Target, glutathione peroxidase: MKTIYDYTVKDVSGNPVSLEDYKGKVLLIVNTATGCGFTPQYEGLENLYQKYQGEGLEILDFPCNQFGNQAPGSNEEIQQFCQLRYHTTFKTFGKIKVNGEEAAPLYQFLKSQQKGLGKAIKWNFTKFVVDRNGNVVKRFASATPPEKIVDTLIPLLQ

Starting nanobody, numbered sequentially along the chain: QVQLVESGGGLVQAGGSLRLSCTASGRTDSIDDYAWFRQAPGKEREFLATVEVVYGRTYYMDSVKGRFTISRDKGKNTVYLQMDSLKPEDTAVYYCTALVLGGGPKLYWGQGTQVTVSS

Structure prediction before any mutation:
């Protein structure tokens, strides 16, 4: 199990989605919340998606309730909130756990790929960039706004 | 708590127009956004348009942009969806939605109103 493509996640309806479906895309993977001070970052994420989706960017949005219980409600309600308030068009998945024994295998893998950094996810809106071959390239802290990720994305999108 | 009641649905011929209304009651001073969704038989509920209460900004999905207009009557806690150039694929149950952000985001839904567009 060496790449992102070995992992399966659940969509908002609970249906399995293999990340192999994203083979050949550059991925921006984010754990998110709907009631966080960083929730306005959805706007910047959508701006990136609109600008770069035609060049092969996908944004994978994983709501997570582990940080201050700031993603309450059902998966459907979270998706509808994102559409209504921030008009997001990228994929929002079902809620996920990112830390602890119950952490999703995807997030266990993401955390394992970044040596020398604290492995635990620190807060909402932590970002991982994945290249077109499914390899984790870089991790960004919650406070890093989406527009600051562009310099990492551009070489991968070529 | 917020209650929403839609009205104005019905049968209309393709190319026609229809105006939906949604009246909010209860804790309406807490509402941050109003929106319209629709659900056709066998399909997922589809977001159509939103209007912000404070700034009045509107947003439309491409499928309805230029044909549908969301607006509100601030004094009556009423939101409207003006639907022009209707197509048979617009046939659905239309739902009014209110978003309250305080205490964590919460969505409130009306019971829906049927719109049927005949060929």
């Amino acid at each position: 199990m060496k790449t992102i493509y070995d992992y399966t996640v659940k969509d908002v309806s609970g249906n399995p989605v293999s990340l192999e479906d994203y083979k050949g895309k550059v991925l921006l993977i984010v754990n998110t919340a709907t009631g966080c001070g960083f929730t306005p970052q959805y706007e910047g994420l959508e701006n990136l998606y609109q600008k770069y989706q035609g060049e092969g960017l996908e944004i994978l949005d994983f709501p997570c309730n582990q940080f201050g219980n700031q993603a309450p409600g059902s998966n459907e309600e979270i998706q509808q909130f994102c559409q209504l308030r921030y008009h997001t068009t990228f994929k929002t998945f079902g809620k996920i756990k990112v830390n602890g024994e119950e952490a999703a295998p995807l997030y266990q893998f993401l955390k394992s790929q970044q040596k020398g950094l604290g492995k635990a996810i620190k807060w909402n809106f932590t970002k991982f960039v994945v290249d077109r071959n499914g390899n984790v390239v870089k991790r960004f802290a919650s406070a890093t706004p989406p527009e600051k990720i562009v310099d990492t994305l551009i070489p991968l999108l070529q | 708590q917020v209650q929403l009641v839609e009205s104005g649905g019905g049968l209309v011929q393709a190319g026609g127009s229809l105006r939906l209304s949604c009246t909010a009651s209860g804790r309406t001073d807490s509402i941050d956004d109003y929106a319209w969704f629709r659900q056709a038989p066998g399909k997922e509920r589809e977001f159509l348009a939103t209007v912000e209460v404070v700034y009045g900004r509107t947003y439309y999905m491409d499928s309805v942009k230029g044909r549908f207009t969301i607006s509100r009557d601030k004094g009556k806690n009423t939101v409207y969806l003006q639907m022009d150039s209707l197509k048979p694929e617009d046939t659905a149950v239309y739902y009014c939605t209110a978003l309250v952000l305080g205490g964590g985001p919460k969505l409130y839904w009306g019971q829906g109103t049927q719109v049927t567009v005949s060929s």

All structures and outcomes here come from comparing computed predictions, not from measurements.

## Candidate 1

Problem: Is E52R, in the binder's CDR2, a predicted upgrade on the starting design?

Solution: Yes, an upgrade. E52 has no steady contact, whereas R52 lies against target R85 and hydrogen-bonds to its backbone. These gains appear to outweigh the cost of bringing two positive charges together. The E52R design becomes the baseline.

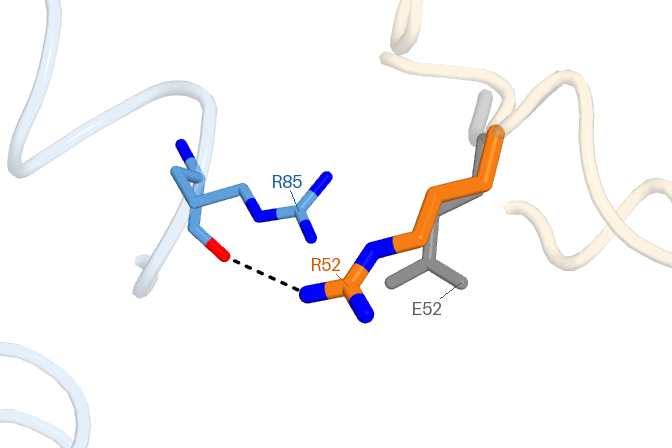
E52R beside target R85, with the old side chain gray, the new one orange and the target's residues blue. These views use one predicted model apiece and draw its polar contacts as dashes; some don't hold up in repeat predictions, and the text doesn't count them.

## Candidate 2

Problem: Is G56D/V100T/G104L, spanning CDR2 and CDR3, predicted to improve on the baseline?

Solution: Yes, an improvement. Binder L104 reaches target loop residues Q70 and P72, which glycine leaves unused, while positions 56 and 100 make no lasting contact before or after. The leucine is the likeliest contributor, though it is not tested alone. All three edits join the baseline.

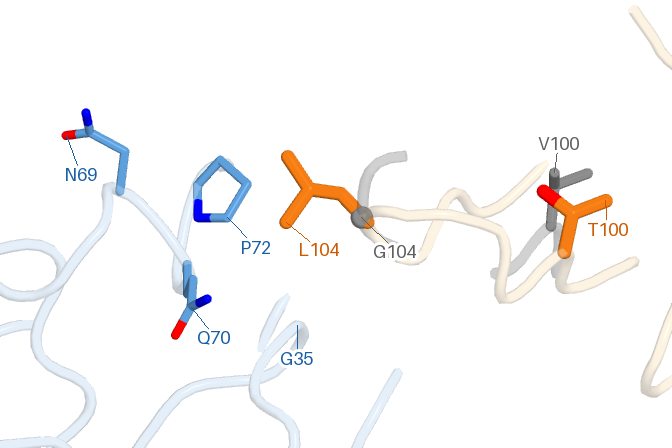
G104L and V100T, with target G35, N69, Q70 and P72.

## Candidate 3

Problem: True or false: R52N/L104V/P105A is predicted to bind better than the baseline.

Solution: False, it is expected to fall far short. N52 loses the backbone hydrogen bond and only grazes target R85, and binder D33 stops packing there. In CDR3, V104 keeps target P72 but loses Q70, while A105 keeps F81 but loses T34. Each smaller side chain gives something up, so none can take the blame alone.

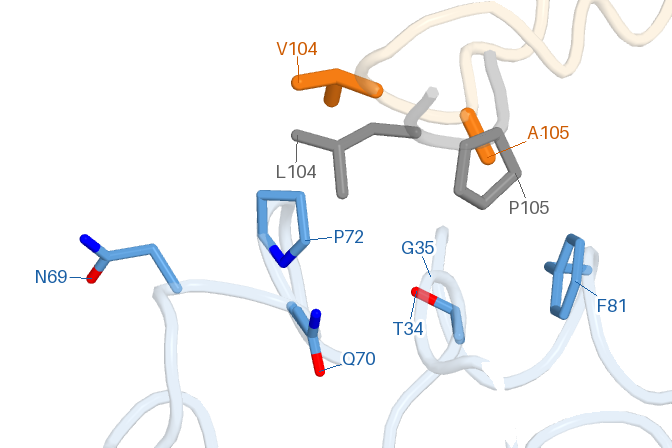
L104V and P105A, with target T34, Q70, P72 and F81.

## Candidate 4

Problem: Is L107S, in CDR3, a predicted upgrade?

Solution: No, a large downgrade. Serine still touches Q80 on the target helix and even adds a hydrogen bond. Elsewhere, binder F37 shifts from target Q80 to L84 and binder L101 gains F81, but binder D33 loses L84 and F47 loses Q83. Leucine's bulk may seat the helix in a way that a hydrogen bond cannot replace.

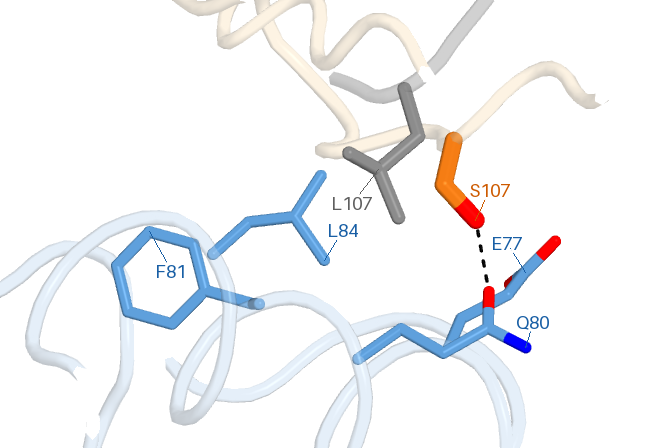
L107S, with target E77, Q80, F81 and L84.

## Candidate 5

Problem: Would you expect D32E, in CDR1, to improve on the baseline?

Solution: No, the predictions are roughly equal. Either acid only brushes target R85, so the extra length seems to offer little. Binder D33 stops packing against R85 and binder L104 loses target Q70, without an evident cost. The baseline keeps D32.

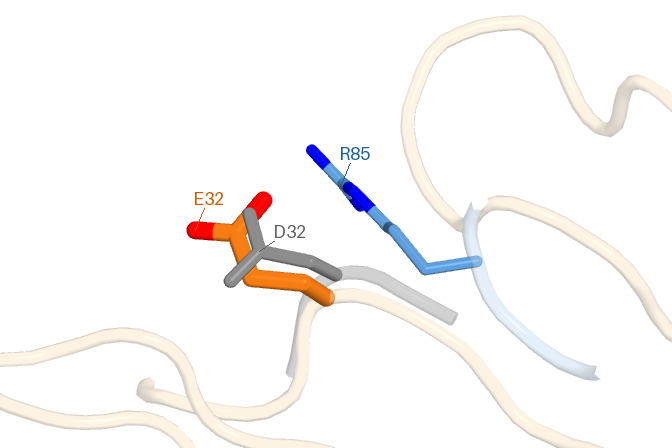
D32E beside target R85.

## Candidate 6

Problem: True or false: the CDR3 variant L99V/L101Y/P105S is predicted to outperform the baseline.

Solution: False, it underperforms by a wide margin. V99 holds target F81 and L84 but no longer reaches R85, and Y101 loses leucine's faint contacts. S105 trades target F81 for I78 and a hydrogen bond to the P72 backbone.

Binder R52 also loses its hydrogen bond, and T97 and L104 give up packing. Gains such as a salt bridge from binder D32 to R85 apparently cannot repay this disturbance, which cannot be assigned to one edit.

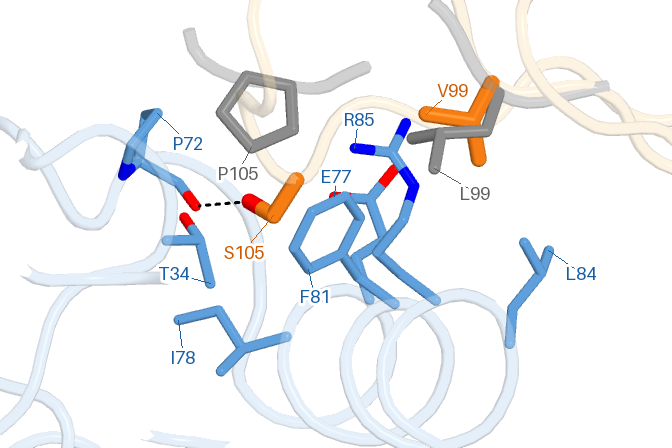
P105S and L99V, with the old binder laid onto the new pose, near target T34, P72, I78, F81, L84 and R85.

## Candidate 7

Problem: Is D32L/D33Y/R52S, across CDR1 and CDR2, a predicted upgrade?

Solution: No, a severe downgrade. The binder cannot be placed reliably, so its new contacts are unknown. In the baseline, D33 forms a salt bridge with target R85 while R52 bonds to that residue's backbone. Removing both partners is a plausible cause.

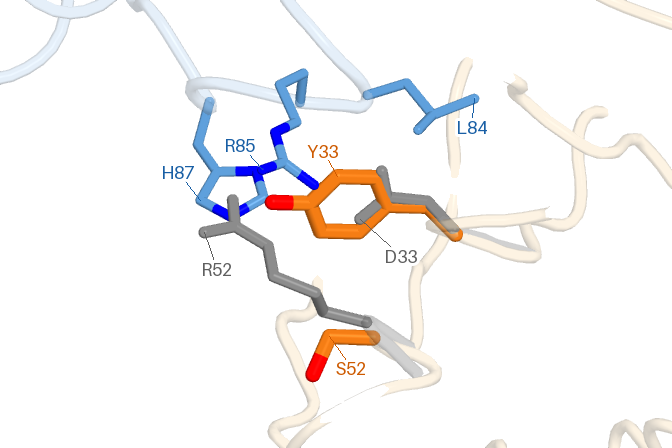
D33Y and R52S laid onto the baseline's pose, with target L84, R85 and H87.

## Candidate 8

Problem: Is D33V alone predicted to be an improvement on the baseline?

Solution: No, a long step backward. Valine cannot form the salt bridge and scarcely meets target L84 and R85. Binder D32 takes over the bridge, and F37 and T50 pick up L84, but T97 and L99 lose L84 and R52 loses its hydrogen bond. Aspartate at 33 seems to organize its neighbours as well as supply a charge.

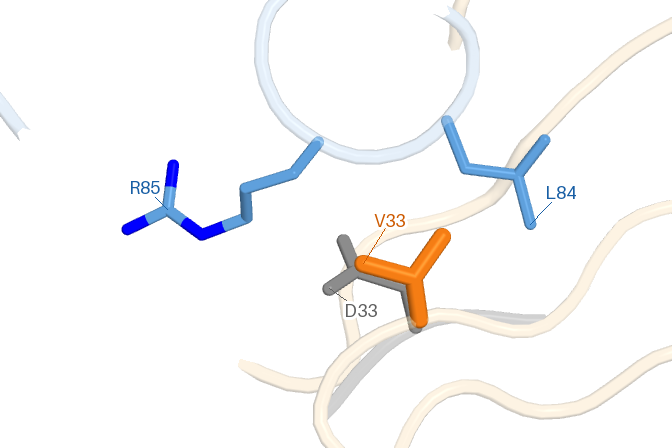
D33V, with target L84 and R85.

## Candidate 9

Problem: True or false: D29S/Y55S/R57S is expected to bind better than the baseline.

Solution: False, the two are predicted to roughly tie. These CDR1 and CDR2 positions have no stable contact with the target in either design, which probably explains why serine can replace an acid, an aromatic ring and a base together. The edits are not kept.

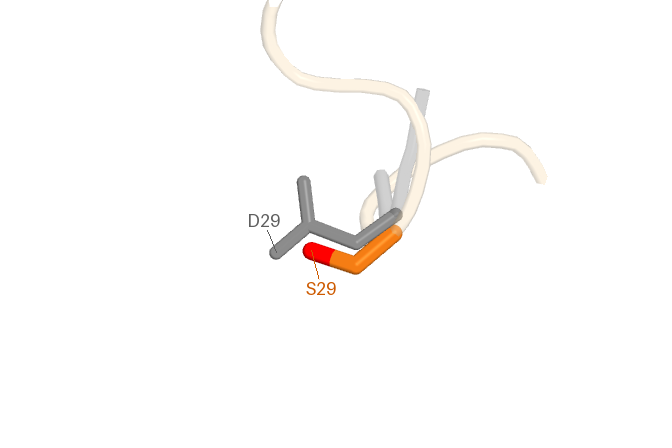
D29S, with no target residue close enough to be drawn.

## Candidate 10

Problem: Is D33N a predicted upgrade?

Solution: No, a downgrade. Asparagine has about the shape of aspartate and stays against target L84, but it is neutral and loses R85. Again binder D32 forms a substitute salt bridge and R52 loses its hydrogen bond. Set beside the larger drop with valine, this suggests that both shape and charge matter at 33.

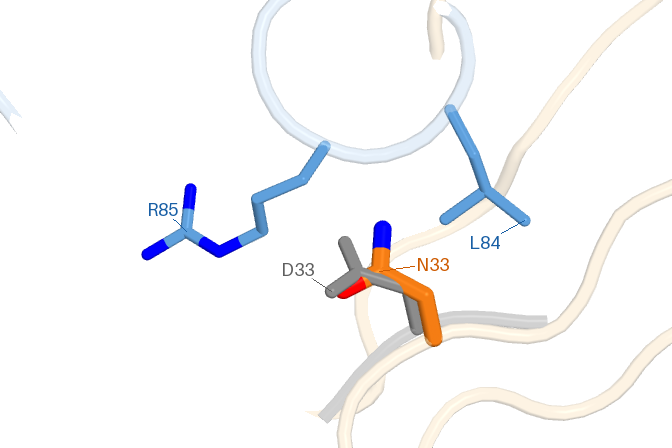
D33N, with target L84 and R85.

## Candidate 11

Problem: Is the reversion R52E predicted to improve on the baseline?

Solution: No, a step backward. Glutamate might look like a natural partner for target R85, yet it settles on no contact, and arginine's packing and backbone hydrogen bond disappear. A new contact between binder T50 and target H87 does not compensate. Reach and hydrogen-bond donation seem to matter more here than opposite charge.

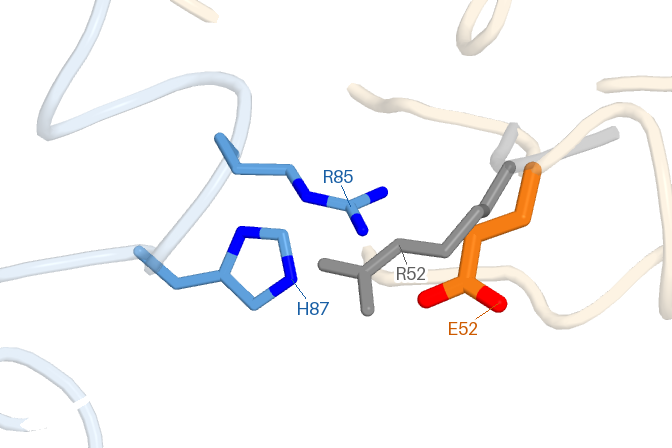
R52E, with target R85 and H87.

## Candidate 12

Problem: True or false: R52D/Y59S/G103H is predicted to outperform the baseline.

Solution: False, it does far worse. No dependable pose emerges, leaving only the old contacts as clues. The edits remove the arginine that holds target R85 and the CDR2 tyrosine that rests on target H87, while adding bulk in CDR3 where glycine skims target G35. Any of these could contribute.

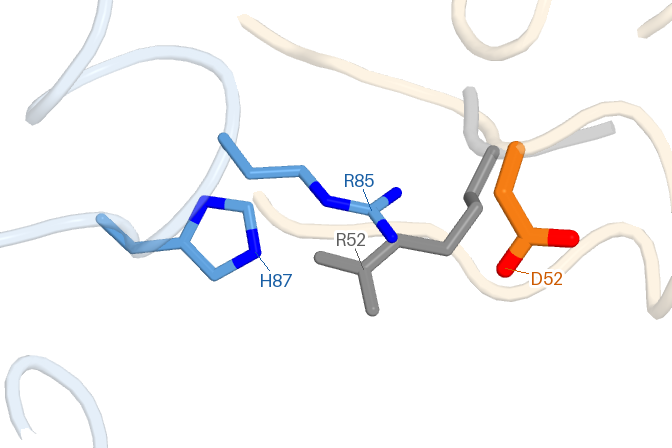
R52D, with target R85 and H87.

## Candidate 13

Problem: Is L99K, in CDR3, a predicted upgrade?

Solution: No, a steep downgrade. L99 nestles against target F81, L84 and R85, and this single edit leaves the binder's placement uncertain. Lysine would put a positive charge against a hydrophobic patch and next to an arginine, both likely to be costly.

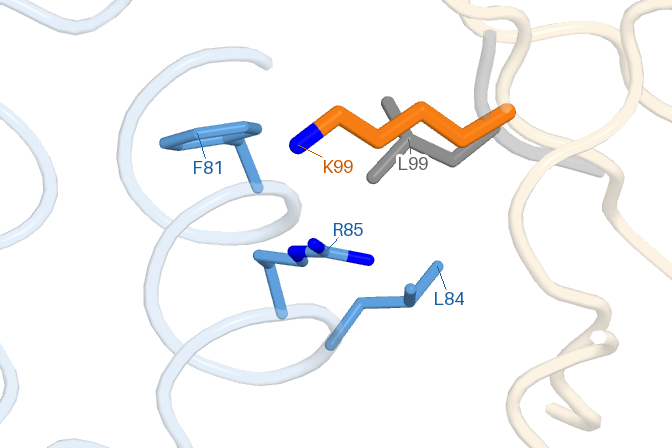
L99K laid onto the baseline's pose, with target F81, L84 and R85.

## Candidate 14

Problem: Would you expect R52E/D56G/L104G to improve on the baseline?

Solution: No, the prediction is a major step backward. E52 hardly reaches target R85, G104 gives up target Q70 and P72, and position 56 still has no steady partner. Binder T50 again gains target H87. The drop exceeds that of R52E alone, which supports a role for L104, although D56G is not separated from it.

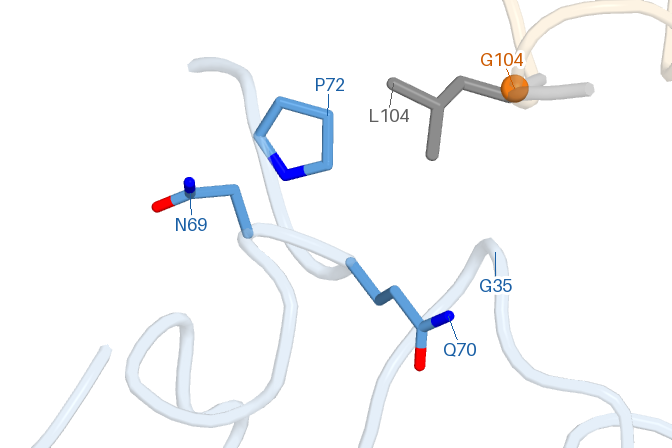
L104G, with target G35, N69, Q70 and P72.

## Candidate 15

Problem: True or false: P105T is predicted to bind better than the baseline.

Solution: False, it is expected to underperform. Threonine retains target T34 and F81 and adds a hydrogen bond to the T34 backbone, while binder L101 gains target R85. However, binder L104 loses target Q70. Proline's rigid ring may hold CDR3 in a useful shape, though the contacts alone do not explain the drop.

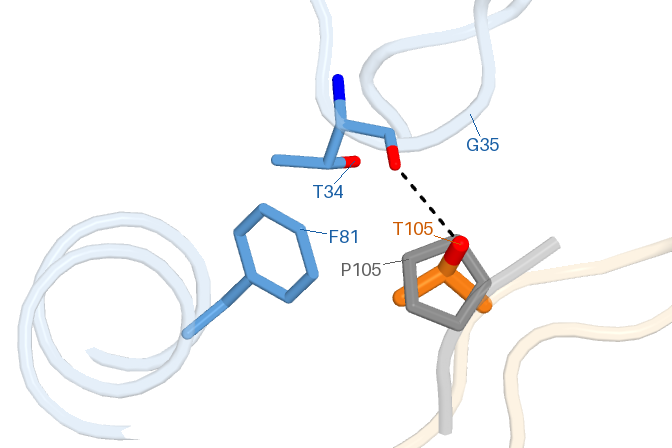
P105T, with target T34, G35 and F81.

## What the predictions favor

The best design is candidate 2, which carries E52R/G56D/V100T/G104L and is predicted to bind far better than the start.

Its sequence: QVQLVESGGGLVQAGGSLRLSCTASGRTDSIDDYAWFRQAPGKEREFLATVRVVYDRTYYMDSVKGRFTISRDKGKNTVYLQMDSLKPEDTAVYYCTALTLGGLPKLYWGQGTQVTVSS

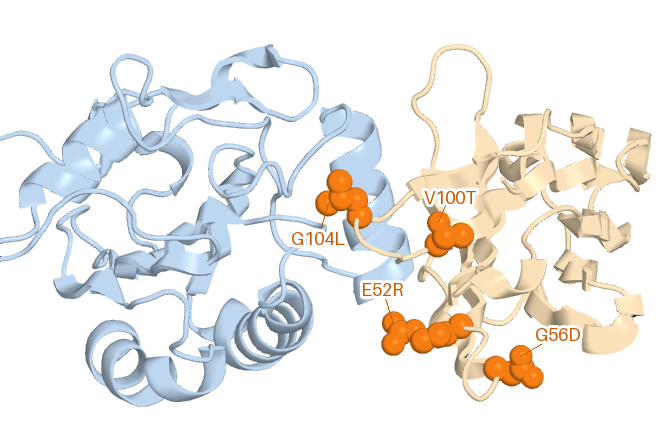
The final complex, with the target pale blue, the binder pale orange and the side chains that differ from the start as orange spheres.

The modelled interface centres on the target's helical residues Q80, F81, Q83, L84 and R85. Around R85, the predictions favor aspartate at binder position 33 for the salt bridge and arginine at 52 to reach the backbone. They favor leucine at 99 against F81 and L84, and leucine at 107 against Q80. Binder A35, F37, F47, T97 and W109 also line the helix, and Y59 meets target H87, but none is tested alone.

Toward the target's loops, the predictions favor proline at binder position 105 and probably a sizeable hydrophobic side chain, such as leucine, at 104 against Q70 and P72. They disfavor removing the charge at 33, an acid at 52, lysine at 99, and small polar residues at 105 or 107, even when these add a hydrogen bond.